Side-chain swaps in a minibinder against Fic

The target is the cell filamentation protein Fic from Pseudomonadota, or possibly one domain of it. Every structure and outcome here is a computed prediction, with no affinity measurement behind it.

Target sequence: MVRATGETAQWTLGKITAVRELVEHTAAYVRRVAPKQYSRELIDLIFVQPYCRIENVVEAGIAKRQTASTYLHTLVNAGVLREKPIGLNKLFLNSRFLTVLTQESNQFKKFGAVANVRARRGK

Starting design: SRRRRRLRRYLAVAIKAAERARAEGDDDLLFFAMDLVIEYFRRRLRRGDDDDDDERMRAVLREVEDLRRRLARGEMGREETVRAFRRALARLLQ

Predicted complex (target, then binder):
Amino acid sequence: MVRATGETAQWTLGKITAVRELVEHTAAYVRRVAPKQYSRELIDLIFVQPYCRIENVVEAGIAKRQTASTYLHTLVNAGVLREKPIGLNKLFLNSRFLTVLTQESNQFKKFGAVANVRARRGK
Amino acid sequence: SRRRRRLRRYLAVAIKAAERARAEGDDDLLFFAMDLVIEYFRRRLRRGDDDDDDERMRAVLREVEDLRRRLARGEMGREETVRAFRRALARLLQ
Repeated sequence: MVRATGETAQWTLGKITAVRELVEHTAAYVRRVAPKQYSRELIDLIFVQPYCRIENVVEAGIAKRQTASTYLHTLVNAGVLREKPIGLNKLFLNSRFLTVLTQESNQFKKFGAVANVRARRGK
Repeated sequence: SRRRRRLRRYLAVAIKAAERARAEGDDDLLFFAMDLVIEYFRRRLRRGDDDDDDERMRAVLREVEDLRRRLARGEMGREETVRAFRRALARLLQ
């Protein structure tokens, strides 16, 4: 649990609920747009903390390195994660999760941008 | 204030990442923790917010940038860097 969620009991409960809602929203979205790469284990992994690496996916027993890389890049392409070049290696940032943990509000942006992106492409 | 609370929560995430980096022997995670703070401070200071914390934030930003350089050059070890990082951020958590 990130330390920010321990500031008050009310904030802690509200943030826990918001994170759980974000997890389920993210799972539903990934299952829809990337069903071949979706697993509950992968979704849970990217919500342990707001960043992860390919090694974390491998160490969790989810996939070997090449497949783990494909999973995380699929999530980047879907807009779930962002690549962050740190030193010689990359981290994959779960930006909605980081935002929920750090902002005052318990709201988060939905993945409705997929529909907007399709409409934009048709123009 | 809301901005003060947001700062504290952001720093808490960075400190937790740094502590995990120490526990796991993970220098890349430590660089990430420092870059979280560097990027946040640069963004906040660039916006020109008239905040009482700006002078302290600039001082801490310079210090964290120096820690990052020294870790990258091998001039500091991971444990020493985490301790210095936490001390620098503590000045803003008062």

The binder is a helical protein of 94 residues that meets the target mainly through its first two helices. On helix 1, Tyr10 and Val13 rest against the target's helical residues Thr102 and Leu98, respectively, while Arg5 and Arg9 form salt bridges with its loop residue Glu104. Further along, the binder's Ala17, Leu29 and Phe32 gather around target Tyr51, and Phe32 also reaches Ile86 and Leu91 on the target's strands. Polar links border this patch: binder Arg20 to target Gln49, Asp26 to Arg53, Asp28 to Asn89, and Glu39 to Lys84.

All swaps are in the binder. Each mutant is made from, and compared with, the best design so far, called the parent.

Mutant 1. Phe31Leu ranks better than the starting design. On helix 2, the phenylalanine only grazes target Ile86, whereas the leucine packs against it. A smaller, branched side chain seems to fit this aliphatic surface more closely than a flat ring does. Leu31 is carried forward.

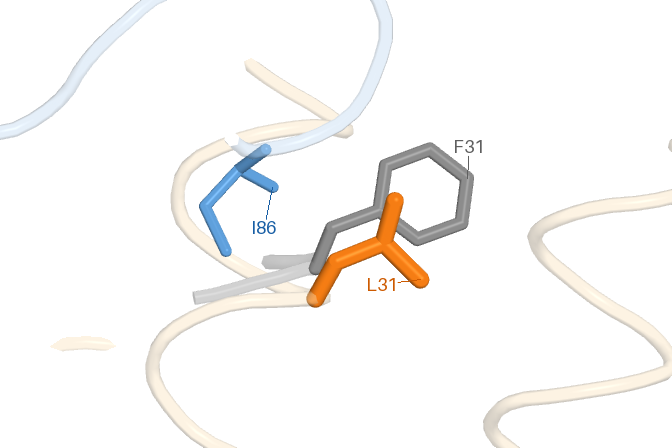
Phe31Leu beside target Ile86, with the old side chain gray, the new one orange and target residues blue. Each close-up shows one of several predicted models, with close polar atoms joined by dashes; the text goes by what most predictions agree on, which may be fewer bonds.

Mutant 2. Arg6Phe/Ala12Pro/Glu39Asp is inferior by the score. Arg6 lies against target Thr102 and Gln103, but Phe6 finds no steady partner, and the shorter Asp39 loses the salt bridge to target Lys84. Position 12 makes no steady contact either way, though proline can distort a helix. Other helix 1 contacts shift too, with Val13 moving from target Leu98 to Leu101. Any of the swaps could be responsible, and the parent stays.

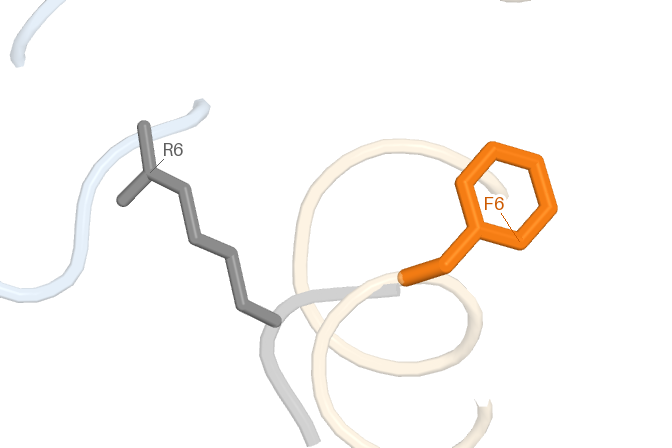
Arg6Phe, with the old binder laid onto the new pose and no target residue near enough to draw.

Mutant 3. Leu36Tyr is predicted to be strongly deleterious. The helix 2 leucine makes only glancing contact with target Leu98, and with tyrosine the complex can no longer be modelled with confidence. There may be too little room for a large ring with a polar tip. Leu36 is retained.

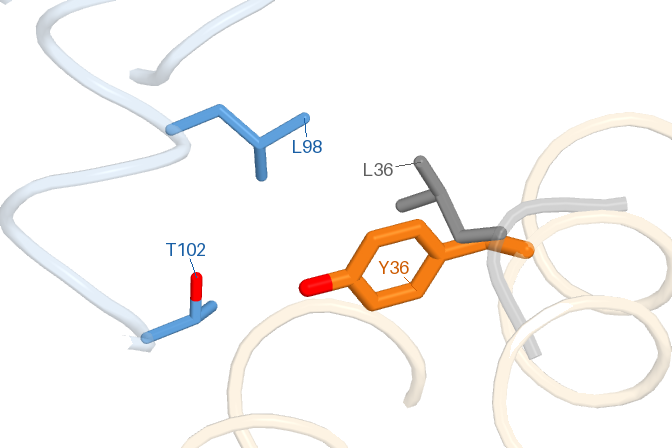
Leu36Tyr with target Leu98 and Thr102.

Mutant 4. Arg6Glu ranks far better. The arginine packs against target Thr102 and Gln103; the glutamate lies along Gln103 and Glu104 and hydrogen-bonds to the backbone of Glu104. An acid beside an acid may look unpromising, but a carboxylate is a good acceptor for a backbone NH, and it may also ease repulsion within the arginine-rich helix 1. Elsewhere, binder Arg9 loses its hydrogen bond to the target's Gln103 backbone, while Phe32 gains contact with target Lys84 and Glu39 gains a salt bridge to target Arg82. The benefit may therefore extend across the interface. This mutant becomes the parent.

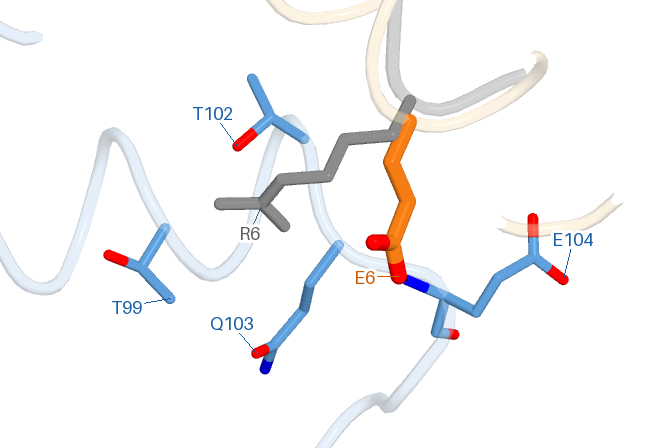
Arg6Glu with target Thr99, Thr102, Gln103 and Glu104.

Mutant 5. Arg2Ala/Arg20Glu/Asp50Gly is predicted to be neutral. Near the start of helix 1, Ala2 still touches target Glu104, as the arginine does. Arg20 only brushes target Gln49 and Tyr51 in the parent, whereas Glu20 hydrogen-bonds to both. Loop position 50 has no steady target contact before or after. The new bonds either add little or are offset by the other swaps, and the parent is unchanged.

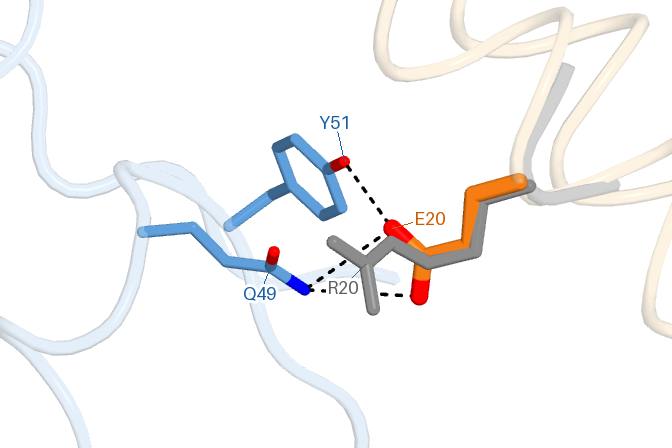
Arg20Glu with target Gln49 and Tyr51.

Mutant 6. Leu71Met leaves the ranking about the same. This position is on helix 3, and neither residue makes steady contact with the target. Little effect is expected from exchanging similar hydrophobic side chains away from the interface. The swap is not kept.

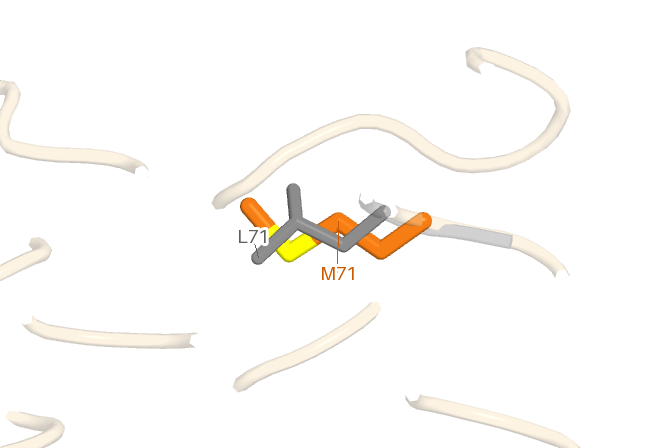
Leu71Met, with no target residue close enough to be drawn.

Mutant 7. Val13Gln scores about level with the parent. Both side chains pack against target Leu98 from helix 1. Glutamine's methylene groups can probably stand in for valine's hydrophobic surface, so this contact tolerates a longer, more polar residue without profiting from it. Val13 stays.

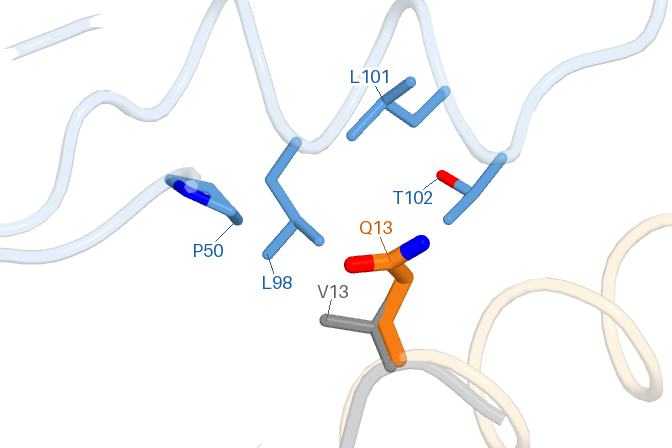
Val13Gln with target Pro50, Leu98, Leu101 and Thr102.

Mutant 8. Arg20Glu/Arg46Ala/Arg87Ala is superior by the score. Glu20 replaces the arginine's faint contacts with a hydrogen bond to target Tyr51. Positions 46 on helix 2 and 87 on helix 4 make no steady target contact as either arginine or alanine. The new bond is a tempting explanation, but Arg20Glu is also present in the neutral mutant 5. Lowering the binder's positive charge or stabilizing its helices could matter as well, so no single swap earns the credit. All three pass into the new parent.

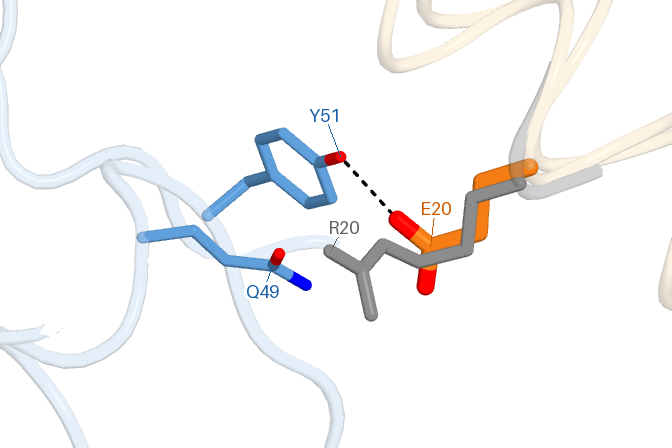
Arg20Glu shown near target Gln49 and Tyr51.

Mutant 9. Glu6Ile ranks far worse. Isoleucine still touches target Glu104, but it cannot hydrogen-bond to that residue's backbone and no longer packs on Gln103. Binder Phe32 also loses its contact with target Lys84. This undoes several gains of mutant 4 and suggests that position 6 needs a hydrogen-bond acceptor more than it needs bulk. Glu6 is retained.

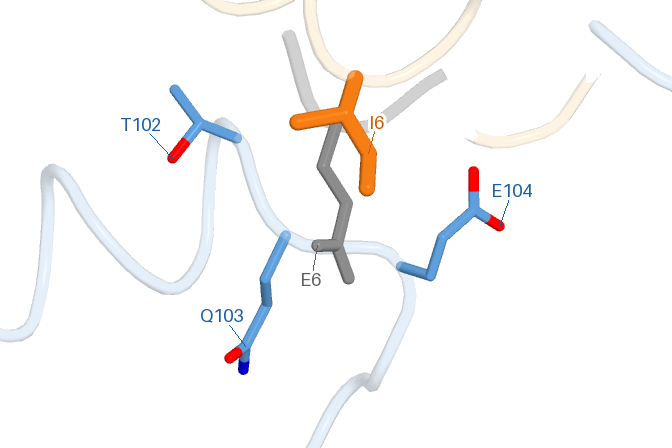
Glu6Ile with target Thr102, Gln103 and Glu104.

Mutant 10. Arg9His is predicted to be deleterious. The arginine packs against target Thr102 and forms a salt bridge with Glu104. Histidine keeps the Thr102 contact and adds one with target Trp11, but the bridge is gone. Being shorter and mostly uncharged, it apparently cannot make up through packing for the lost ion pair. The parent stands.

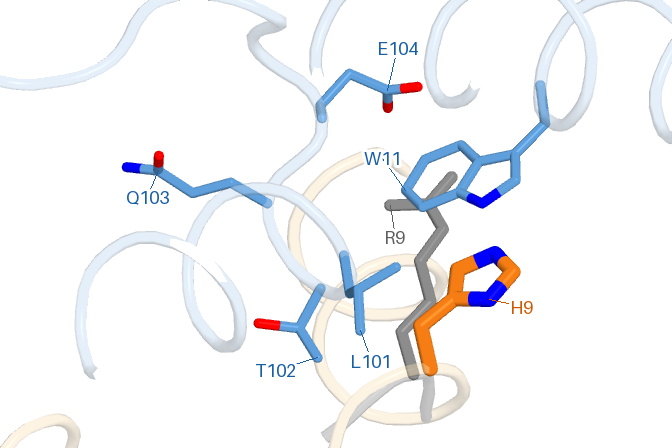
Arg9His with target Trp11, Leu101, Thr102, Gln103 and Glu104.

Mutant 11. Arg5Ile/Asp28Glu/Glu39Ala falls far below the parent. Ile5 gives up the salt bridge to target Glu104, and Ala39 gives up those to target Arg82 and Lys84. On helix 2, Glu28 keeps the aspartate's contacts with target Ile86 and Asn89, and adds a salt bridge to Arg53, packing on Gly87 and hydrogen bonds to the backbone of Leu88 and Asn89. Meanwhile, binder Arg2 takes over from Arg9 in pairing with target Glu104, and like charges draw close: binder Glu6 to target Glu104, and binder Arg9 to target Lys15. The richer contacts at position 28 do not rescue a mutant whose charge pairing is disrupted elsewhere, although the swaps cannot be judged separately. None is kept.

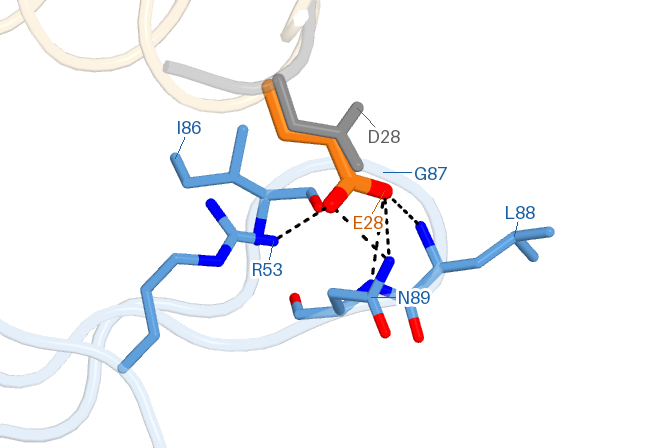
Asp28Glu with target Arg53, Ile86, Gly87, Leu88 and Asn89.

Mutant 12. Glu39Arg ranks worse. The glutamate pairs with Arg82 and Lys84 on the target's strand, whereas the arginine loses these bridges and puts a positive charge near Lys84. Attraction turning into repulsion is the likely cause, and it fits the poorer results of the mutants carrying Asp39 or Ala39. Glu39 stays.

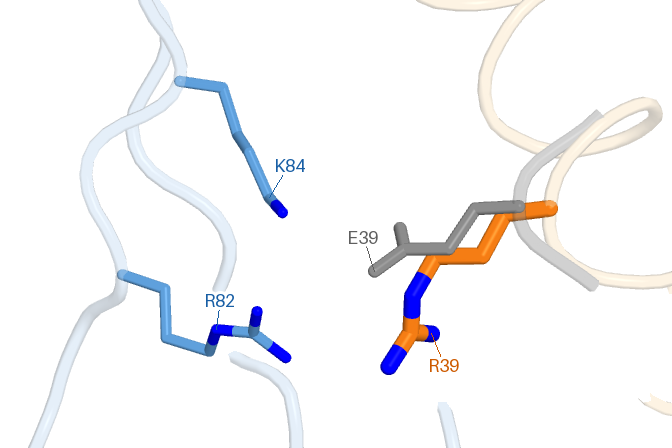
Glu39Arg with target Arg82 and Lys84.

Mutant 13. Asp28Glu/Phe32Leu/Glu39Met is far inferior by the score. No reliable pose emerges, so only the parent's contacts can guide us. There, Asp28 engages target Ile86 and Asn89, Phe32 packs on Tyr51, Lys84 and Leu91, and Glu39 pairs with the basic strand. Shrinking the central ring while removing that acid plausibly undermines helix 2's hold, but the blame cannot be divided. The mutant is dropped.

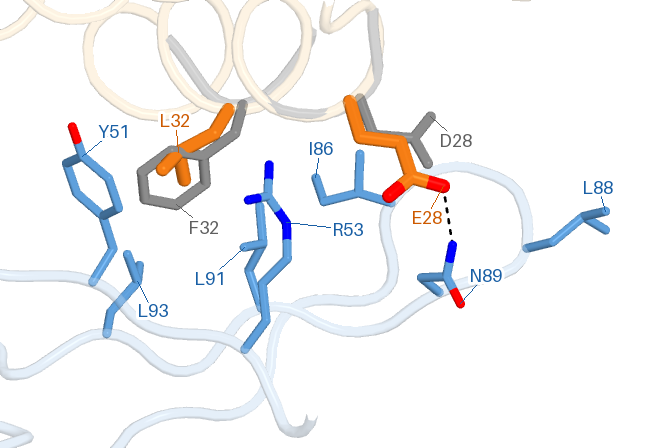
Phe32Leu and Asp28Glu among target residues including Tyr51, Arg53, Ile86, Asn89 and Leu91.

Mutant 14. Ala12Leu/Phe32Leu/Leu36Trp is predicted to be highly deleterious. Again the binder cannot be placed with confidence. In the parent, Ala12 has no steady target contact and Leu36 just skims target Leu93 and Leu98. Tryptophan may crowd position 36, as tyrosine seems to in mutant 3, but the loss of the Phe32 ring and the added bulk at position 12 could also contribute. The parent is kept.

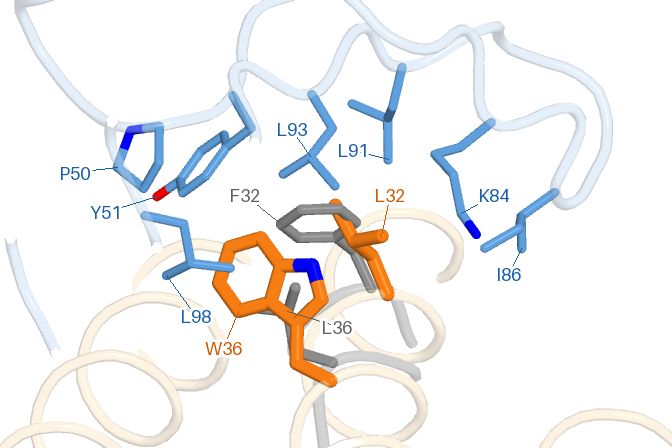
Phe32Leu and Leu36Trp among target residues including Tyr51, Ile86, Leu91, Leu93 and Leu98.

Mutant 15. Glu6Tyr/Tyr10His/Ala12Gly ranks far worse. It yields no trustworthy pose. The swaps remove the carboxylate that bonds to the target's Glu104 backbone, shrink the ring lying on target Leu98 and Thr102, and put a flexible glycine into helix 1. Mutant 9 suggests that losing Glu6 could be enough, leaving the separate costs of the other swaps unknown. None is carried forward.

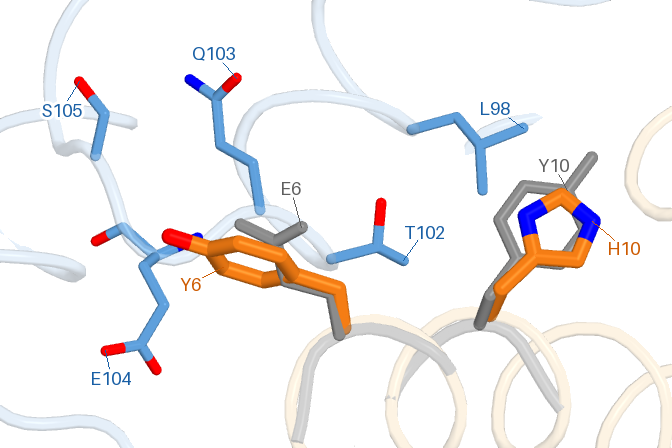
Glu6Tyr and Tyr10His, laid onto the earlier design's pose, near target Leu98, Thr102, Gln103, Glu104 and Ser105.

Mutant 16. With Phe32Glu, the ranking drops steeply. The phenylalanine's packing against target Tyr51, Lys84 and Leu91 gives way to an uncertain pose. Although the lysine offers a positive charge, the site is largely hydrophobic, and burying a carboxylate there is probably costly. This single swap shows the importance of position 32 more directly than mutants 13 and 14 do. Phe32 remains.

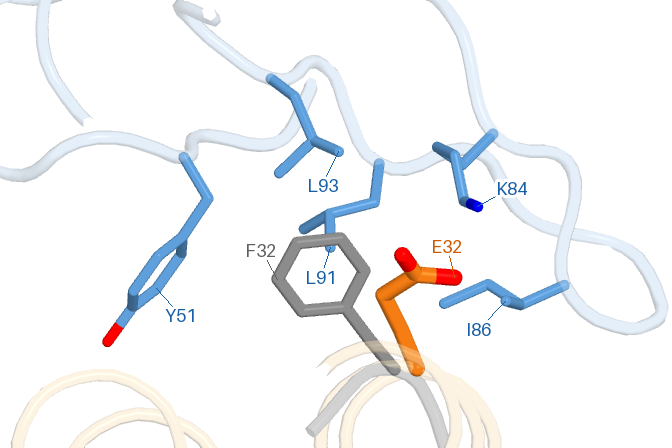
Phe32Glu with target Tyr51, Lys84, Ile86, Leu91 and Leu93.

Mutant 17. Glu20Asp is predicted to make little difference. The shorter acid loses the hydrogen bond to target Tyr51 and only grazes that residue and Gln49. The bond thus appears dispensable, a further reason not to credit it with the gain in mutant 8. The parent keeps Glu20.

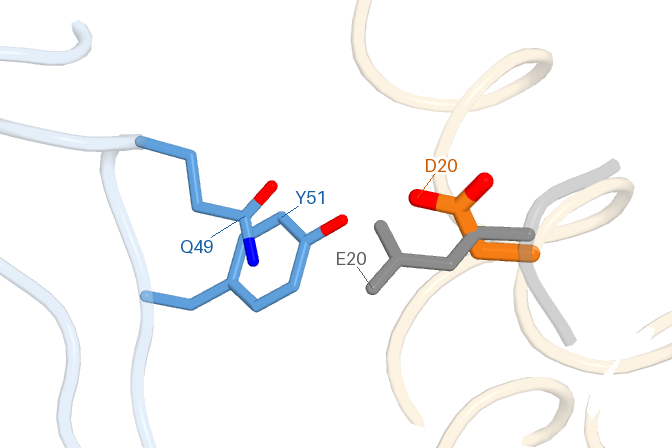
Glu20Asp with target Gln49 and Tyr51.

The best design overall is mutant 8, which carries Arg6Glu/Arg20Glu/Phe31Leu/Arg46Ala/Arg87Ala relative to the start. It ranks far better than the starting design, and its interface is predicted with confidence.

Final design: SRRRRELRRYLAVAIKAAEEARAEGDDDLLLFAMDLVIEYFRRRLARGDDDDDDERMRAVLREVEDLRRRLARGEMGREETVRAFRAALARLLQ

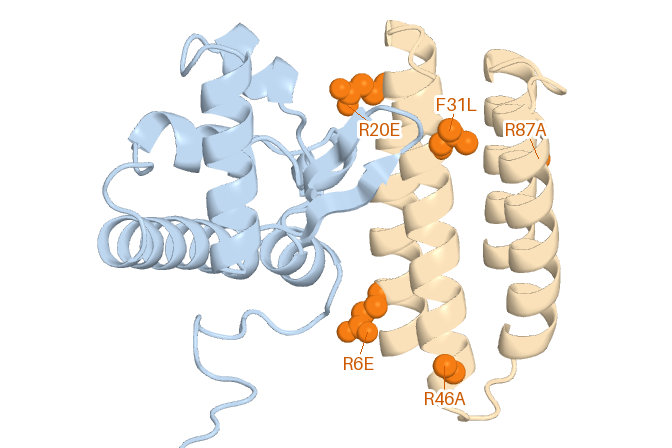
The whole final complex, with the target pale blue, the binder pale orange and the side chains that differ from the start as orange spheres.

The predictions favor a hydrophobic center flanked by well-matched polar groups. On the binder's helix 2, they favor phenylalanine at position 32 against target Tyr51, Lys84 and Leu91, leucine at 31 against target Ile86, and glutamate at 39 facing target Arg82 and Lys84. On helix 1, they favor glutamate at 6 to bond with the target's Glu104 backbone and arginine at 9 to pair with its side chain. Binder Arg5, Tyr10 and Asp28 also hold interface contacts, but are changed only in combination, so their individual worth is less certain. Positions 13, 20 and 71 tolerate the conservative or polar replacements tried singly. The changes to avoid are an acid at 32, a large aromatic at 36, a positive charge at 39, a hydrophobic residue at 6, and extra packing bought at the price of the salt bridge from position 9.